The starting design was a 69-residue helical minibinder that lay with its first and third helices against the target, a DUF7674 domain-containing protein from Weeksellaceae.

Target sequence: MNYLQAVQEITEVVPDFENEVKNITIQNSYSIIRTFTDRIKNMIRQNDRNLLFRSLQKMDKIYTDGDPVLKNAIENTFICSLDNCTVFCSKEYRKMIFSHISDNLRNTYSRQIYSHGI

Starting binder: DEEERREIKRRLLRALRSMKRAAKKKGNNELVKIIDKALKKVEKGDSGDFYKLEKILDALLEALLEESN

Backbone model:
Amino acid sequence: MNYLQAVQEITEVVPDFENEVKNITIQNSYSIIRTFTDRIKNMIRQNDRNLLFRSLQKMDKIYTDGDPVLKNAIENTFICSLDNCTVFCSKEYRKMIFSHISDNLRNTYSRQIYSHGI
Amino acid sequence: DEEERREIKRRLLRALRSMKRAAKKKGNNELVKIIDKALKKVEKGDSGDFYKLEKILDALLEALLEESN
């Protein structure tokens, strides 16, 4: 899966996503994943749980099926952003969010925080 | 509630320290100074002050990720 195919996958969950990315000056794997990550951040903060969990499932599909550049983009933007996105969530809400993230993504997140490396 | 406040503080410190390490690695000393000011506010502040930091955290993360592009 390249970043253009990822835009189609994301648009199935976020219908206006394809139109939003057309307005991005530089379109690549990083810019589309950053845009999707920002949408997920807003879903978390607005408590839009149905859309949030569908979006987390889509992020996992893109991570699993994505080419190396897409995988790196998810690791370096989405995974890096999870603490920022969930800082103010209740303990129960944060736990529920993380339970809807796949084992692969959750393991990547754990490696980043335990390694103290970036 | 006191437990929740301590957890939010812990998460803020973790996020800011992670961003500080990344900023140092990229040589962005100005961003390091800004992150250090935020760290000091988190160490001293209560939970009310933490919620004011949300937009600042977003701006700091955006600035850090821009250097990765």
């Amino acid at each position: 899966m390249n970043y253009l195919q990822a835009v189609q996958e994301i648009t199935e969950v976020v219908p206006d996503f394809e139109n939003e990315v057309k307005n991005i000056t530089i379109q690549n794997s990083y810019s589309i994943i950053r845009t999707f990550t920002d949408r997920i951040k807003n879903m978390i903060r607005q408590n839009d749980r149905n859309l949030l969990f569908r979006s987390l499932q889509k992020m996992d599909k893109i991570y699993t099926d994505g080419d190396p550049v897409l995988k790196n983009a998810i690791e370096n933007t989405f995974i890096c952003s999870l603490d920022n996105c969930t800082v103010f969530c209740s303990k129960e809400y944060r736990k529920m969010i993380f339970s809807h993230i796949s084992d692969n993504l959750r393991n990547t997140y754990s490696r980043q925080i335990y390694s103290h490396g970036i | 509630d006191e437990e929740e406040r301590r957890e939010i503080k812990r998460r803020l410190l973790r996020a800011l320290r992670s961003m500080k390490r990344a900023a140092k690695k990229k040589g962005n000393n100005e961003l390091v100074k800004i992150i250090d000011k935020a760290l000091k506010k988190v160490e001293k502040g209560d939970s009310g002050d933490f919620y004011k930091l949300e937009k600042i955290l977003d701006a700091l993360l955006e600035a850090l990720l821009e250097e990765s592009n």

On the binder's first helix, I8 and L12 rested on target F88 and V87, and R11 hydrogen-bonded to the neighbouring target backbone. On its third helix, E54, D58 and E66 formed salt bridges along the target's basic R45, K41 and R34. Every structure and binding verdict here came from prediction, not measurement.

Round 1 made four edits: R to N at position 14, M to K at 19, D to E at 58 and L to Y at 65. The thing to know is that they weakened the predicted interaction. Binder R14 had paired with target D83, and binder D58 with target K41 and R45. Disturbing those salt bridges may have hurt, but the variant had no reliable pose to inspect.

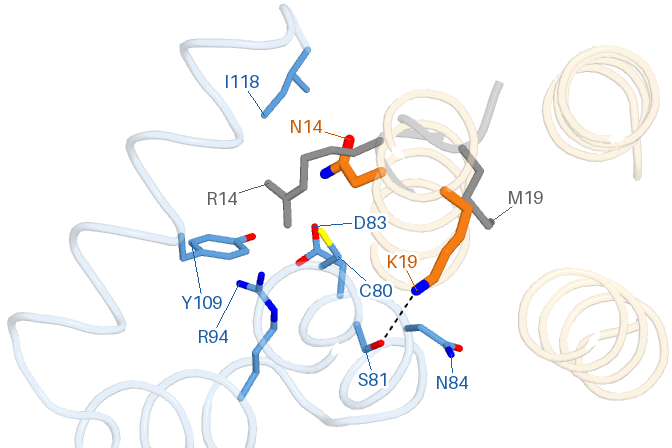
R to N at position 14 and M to K at 19 near target D83, N84 and R94, with old side chains gray, new ones orange and target residues blue. Dashes in these pictures mark polar contacts in a single prediction; only those that persist from model to model count as bonds in the text.

Round 2 set M to R at position 19 and D to H at 58 against the running best, and the predicted advantage went to the running best. The variant could not be placed with confidence. Histidine removed the negative charge facing target K41 and R45, a plausible cause, though not an isolated one.

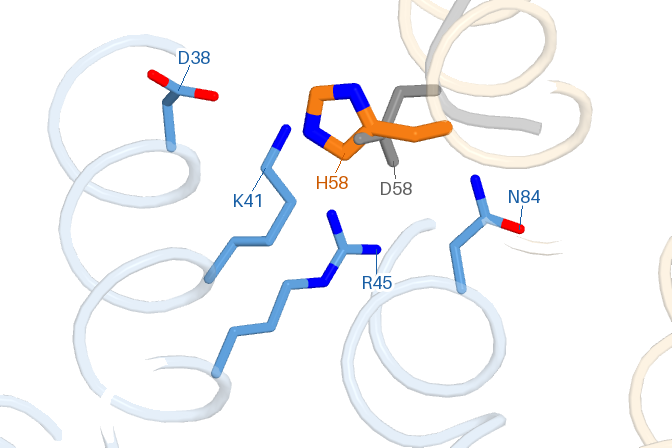
D to H at position 58, laid onto the earlier pose, near target K41 and R45.

In round 3, for A to Q at position 22 and E to M at 54, the computed binding call was about unchanged, and neither edit was kept. Binder Q22 reached target C80. Binder M54 gave up the salt bridge to target R45 but still lay against R45 and F88, so that bridge was perhaps dispensable, or its loss offset.

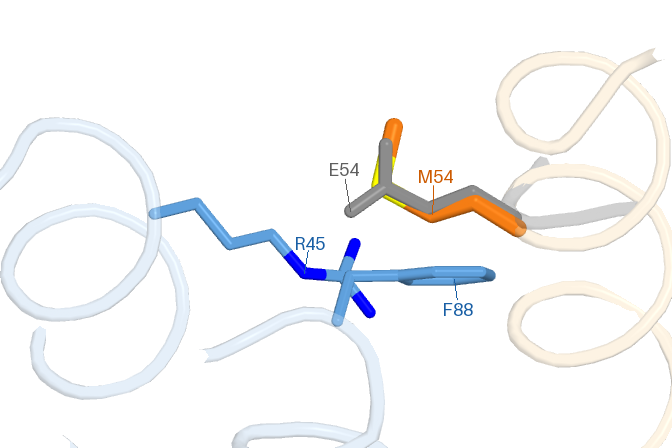
E to M at position 54 beside target R45 and F88.

When the binder underwent I to Y at position 8 and L to A at 57 in round 4, its complex was expected to form less readily. Binder I8 had touched target F88, and binder L57 had a backbone hydrogen bond to target N84. No trustworthy pose emerged to show whether added bulk or a trimmed side chain mattered.

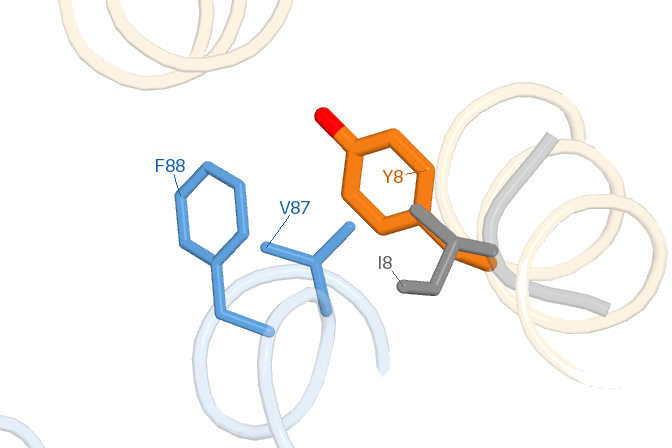
I to Y at position 8 beside target V87 and F88.

Per the model, round 5's E to D at position 62 and N to Q at 69 boosted affinity, and both were carried forward. Binder E62 had lacked a steady partner, whereas the shorter D62 formed a salt bridge with target R34, despite the target's acidic D38 nearby. That seemed the likelier contributor, since binder Q69 only grazed R34.

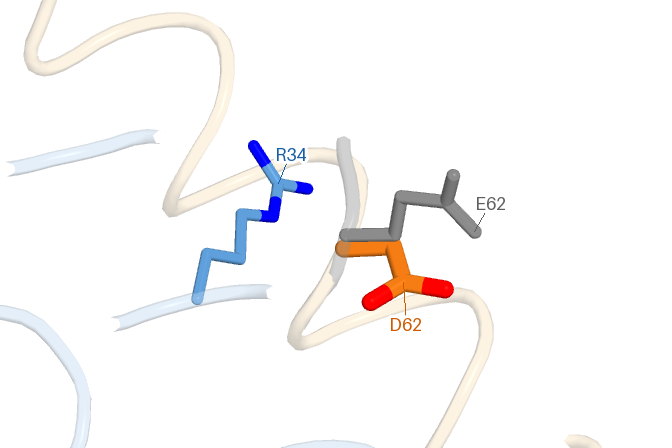
E to D at position 62 beside target R34.

Edited in round 6 by D to K at position 58 and D to A at 62, the binder was predicted to bind far less strongly. No dependable pose was found. The edits removed the acids paired with target K41, R45 and R34, and the new lysine probably added repulsion.

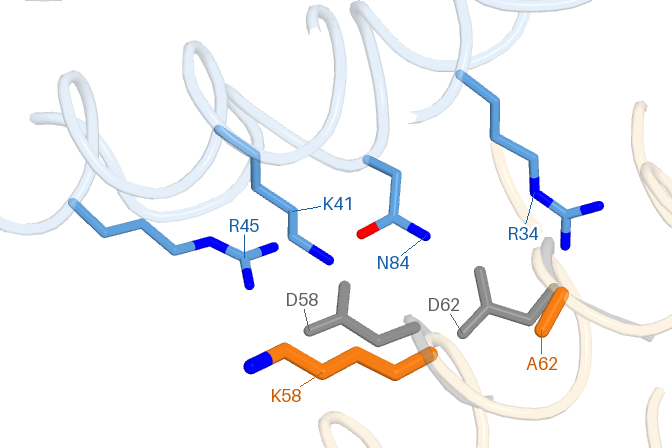
D to K at position 58 and D to A at 62, laid onto the earlier pose, near target R34, K41 and R45.

The thing to know about round 7, A to V at position 15, is that it greatly strengthened the modelled interaction and joined the running best. Like alanine, valine sat against target D83, and its extra methyl groups presumably filled the space better. The hydrogen bond to target N84 also passed from binder L57 to D58.

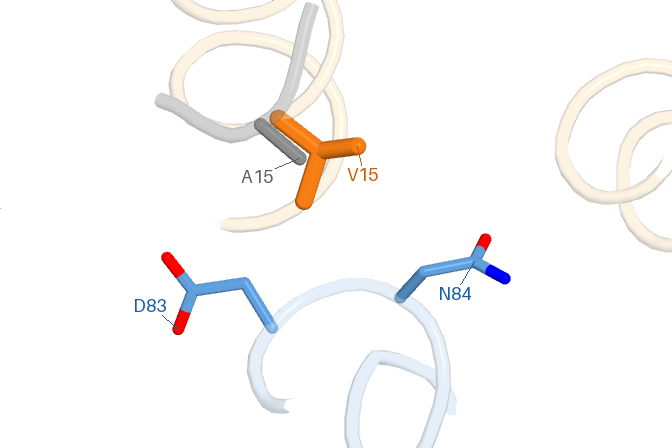
A to V at position 15 beside target D83 and N84.

Round 8 compared S to F at position 18 plus E to M at 54 with the running best, which kept the predicted advantage. Binder F18 found target C80 and H116, while binder M54 again lacked the bridge to target R45. Binder F50 replaced Y51 against target F88. These contacts did not clearly explain the decline.

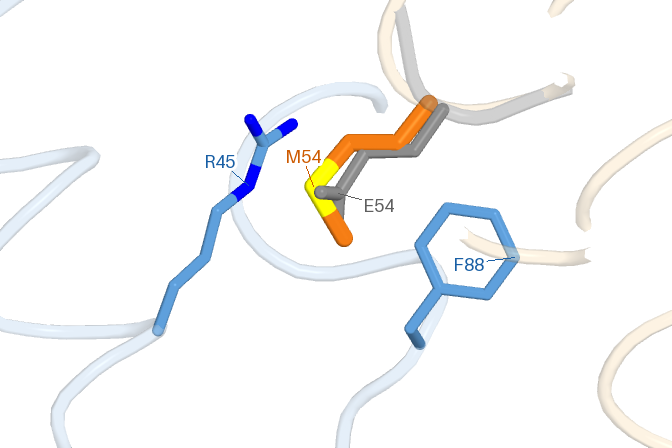
E to M at position 54 with target R45 and F88.

Round 9 combined L to A at position 12, I to A at 34, E to M at 54 and E to D at 66. The computed call was improved binding, and all four were kept. Binder A12 eased away from target V87 and F88, binder D66 preserved the bridge to target R34, and binder A34 made no steady contact. Binder M54 and F50 lay against target F88, and binder V15 now also touched target N84. The helices may have settled more snugly, but no single edit could be credited.

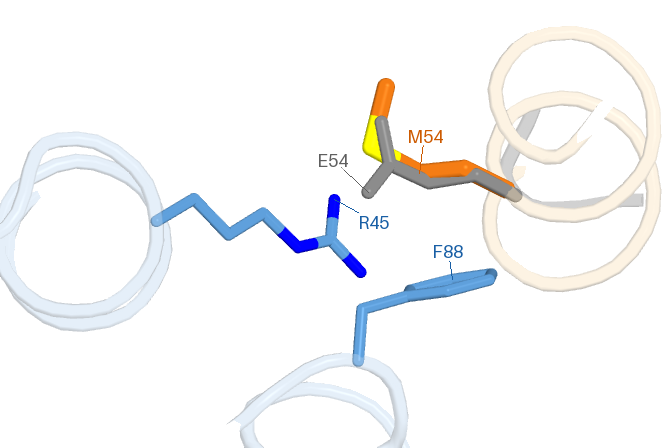
E to M at position 54 next to target R45 and F88.

After I to Y at position 8 and R to N at 11 in round 10, the complex was expected to form far less readily. Binder R11 had hydrogen-bonded to the backbone of target T86, V87 and C89, of which the shorter asparagine reached only V87. Binder Y8 added a bond to the backbone of target F88, apparently too little to replace arginine's long reach and multiple donors.

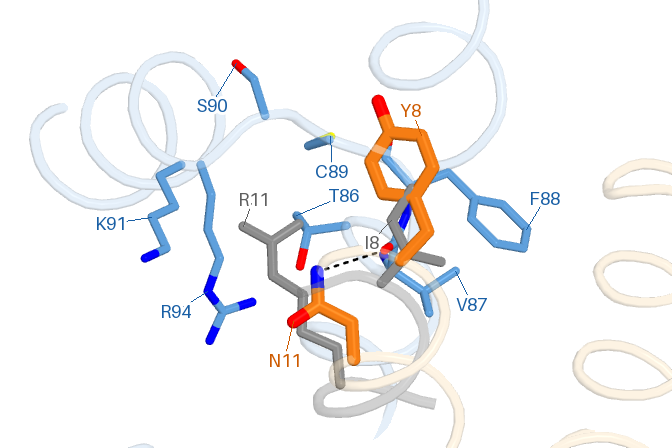
R to N at position 11 and I to Y at 8 near target T86, V87, F88 and C89.

According to the model, L to P at position 53 in round 11 lowered affinity. Proline still touched target F88, but it lacks a backbone amide hydrogen and probably strained the binder's third helix.

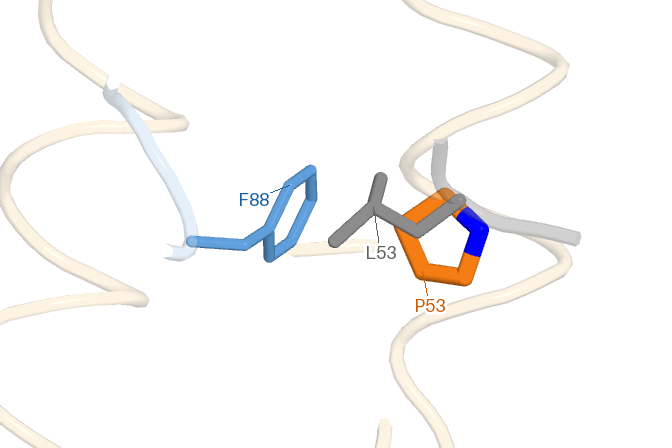
L to P at position 53 beside target F88.

With L to K at position 61 and L to Y at 65 in round 12, the binder was predicted to bind much less strongly. Lysine kept leucine's contact with target S81 but lost N84. Binder Y65 gained hydrogen bonds to target T77 and S81, yet binder D62 lost its hold on target R34, perhaps displaced by the ring now lying against that arginine.

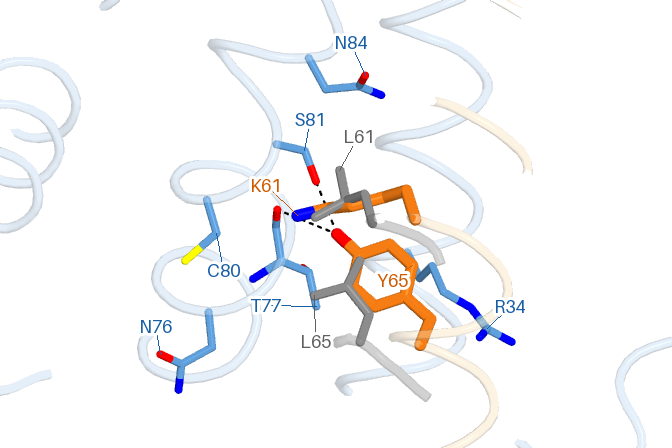
L to Y at position 65 and L to K at 61 near target R34, T77, S81 and N84.

The main point about round 13, M to Y at position 54, is that it sharply weakened the predicted interaction. Both side chains lay against target R45 and F88, so the contacts gave no explanation. A rigid ring may have fitted poorly where flexible methionine and glutamate were tolerated.

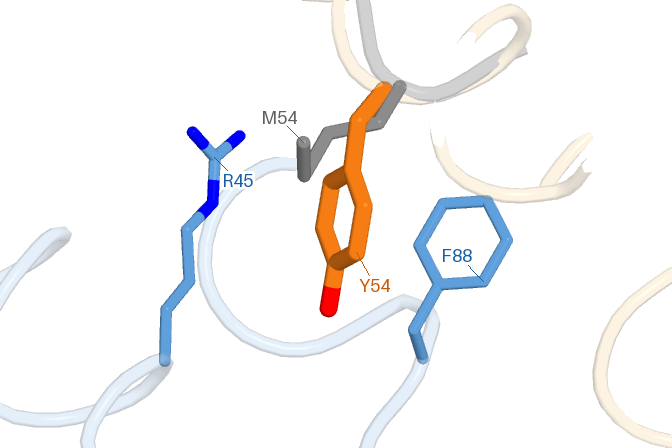
M to Y at position 54 beside target R45 and F88.

Round 14 set S to F at position 18 and S to L at 68 against the running best, and the predicted advantage went to the variant, which replaced it. Neither serine had made steady contact. Binder F18 now covered target C80 and I113, while binder L68 brushed target Y30, N76 and C80. The added hydrophobic contact probably helped, although F18 had been part of a losing pair in round 8.

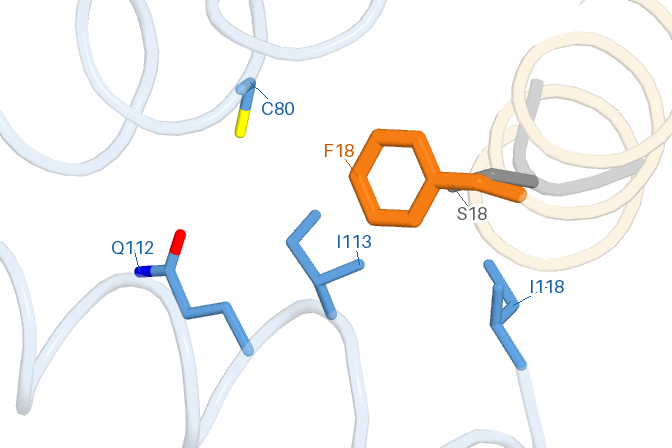
S to F at position 18 near target C80 and I113.

In round 15, for L to M at positions 53 and 61, the computed call was about even, and the leucines stayed. The methionines kept the contacts with target F88, S81 and N84 and added C80, suggesting that similarly sized nonpolar side chains served equally well.

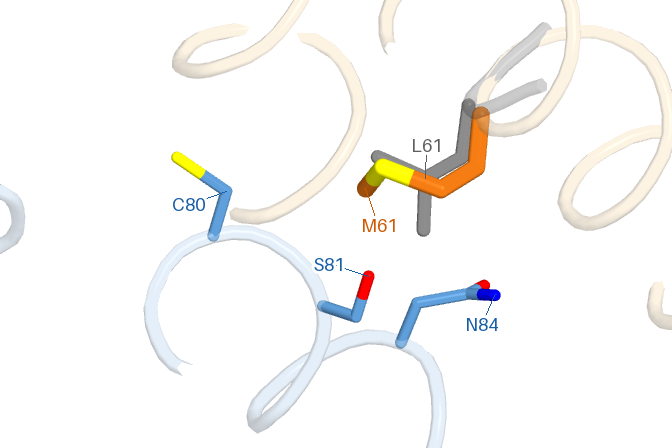
L to M at position 61 beside target C80, S81 and N84.

When the binder underwent L to W at position 65 in round 16, its complex was expected to form far less readily. Tryptophan spread beyond target R34 to T37, T77 and S81, but binder F18 lost target I113 and binder Q69 lost target Y30. The large ring may have wedged the surfaces apart.

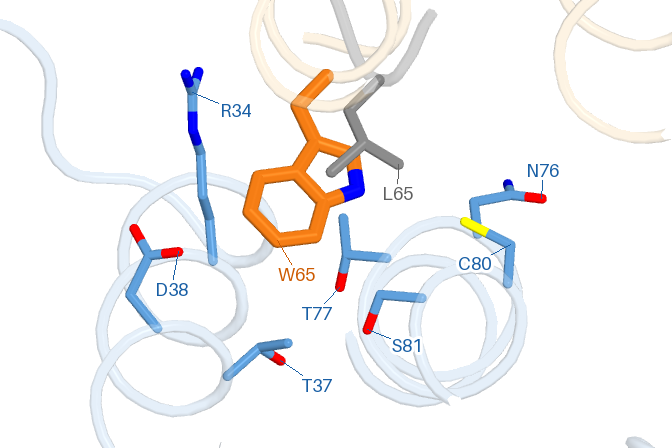
L to W at position 65 near target R34, T37, T77 and S81.

Per the model, round 17's R to W at position 14 and Q to D at 69 lowered affinity. Binder W14 exchanged contact with target I118 for I113 and a hydrogen bond to D83, while binder D69 left target Y30 to pair with R34. These reasonable-looking contacts did not account for the result.

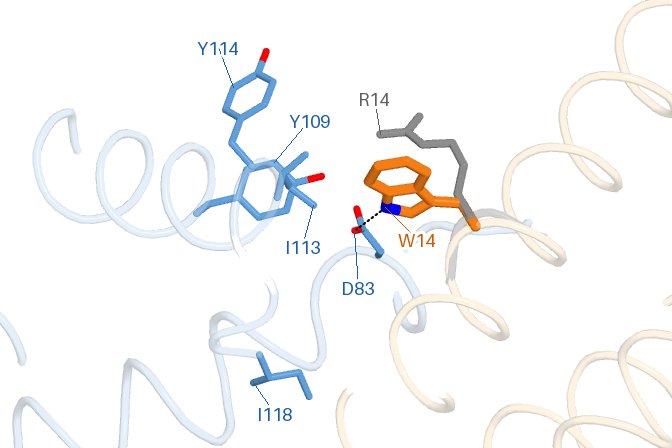
R to W at position 14 near target D83, I113 and I118.

The overall best was the round 14 design, which carried the edits of rounds 5, 7, 9 and 14 and was predicted to bind far better than the start.

Final binder: DEEERREIKRRALRVLRFMKRAAKKKGNNELVKAIDKALKKVEKGDSGDFYKLMKILDALLDALLDELQ

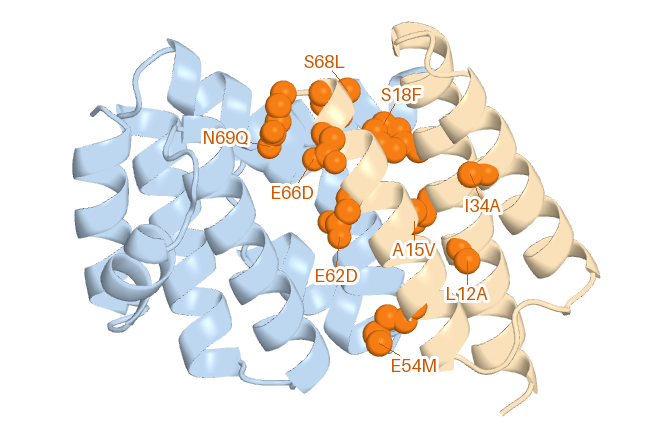
The final complex, with the target pale blue, the binder pale orange and side chains that differ from the start as orange spheres.

The predictions favored a binder with acids at positions 58, 62 and 66, all aspartates in the best design, facing target K41, R45 and R34. They favored arginine at binder position 11 to grip the backbone around target V87, and nonpolar side chains at binder positions 8, 50, 53 and 54 around target F88. Valine at binder position 15, against target D83 and N84, was the clearest single gain. Leucine or methionine suited position 61, and phenylalanine at 18 was favored alongside leucine at 68.

The predictions went against tyrosine at binder position 54, tryptophan at 65 and proline at 53, each tested alone. Variants that replaced binder R11, R14 or D58, or placed tyrosine at 8 or 65, also fared worse, though always in company with other edits.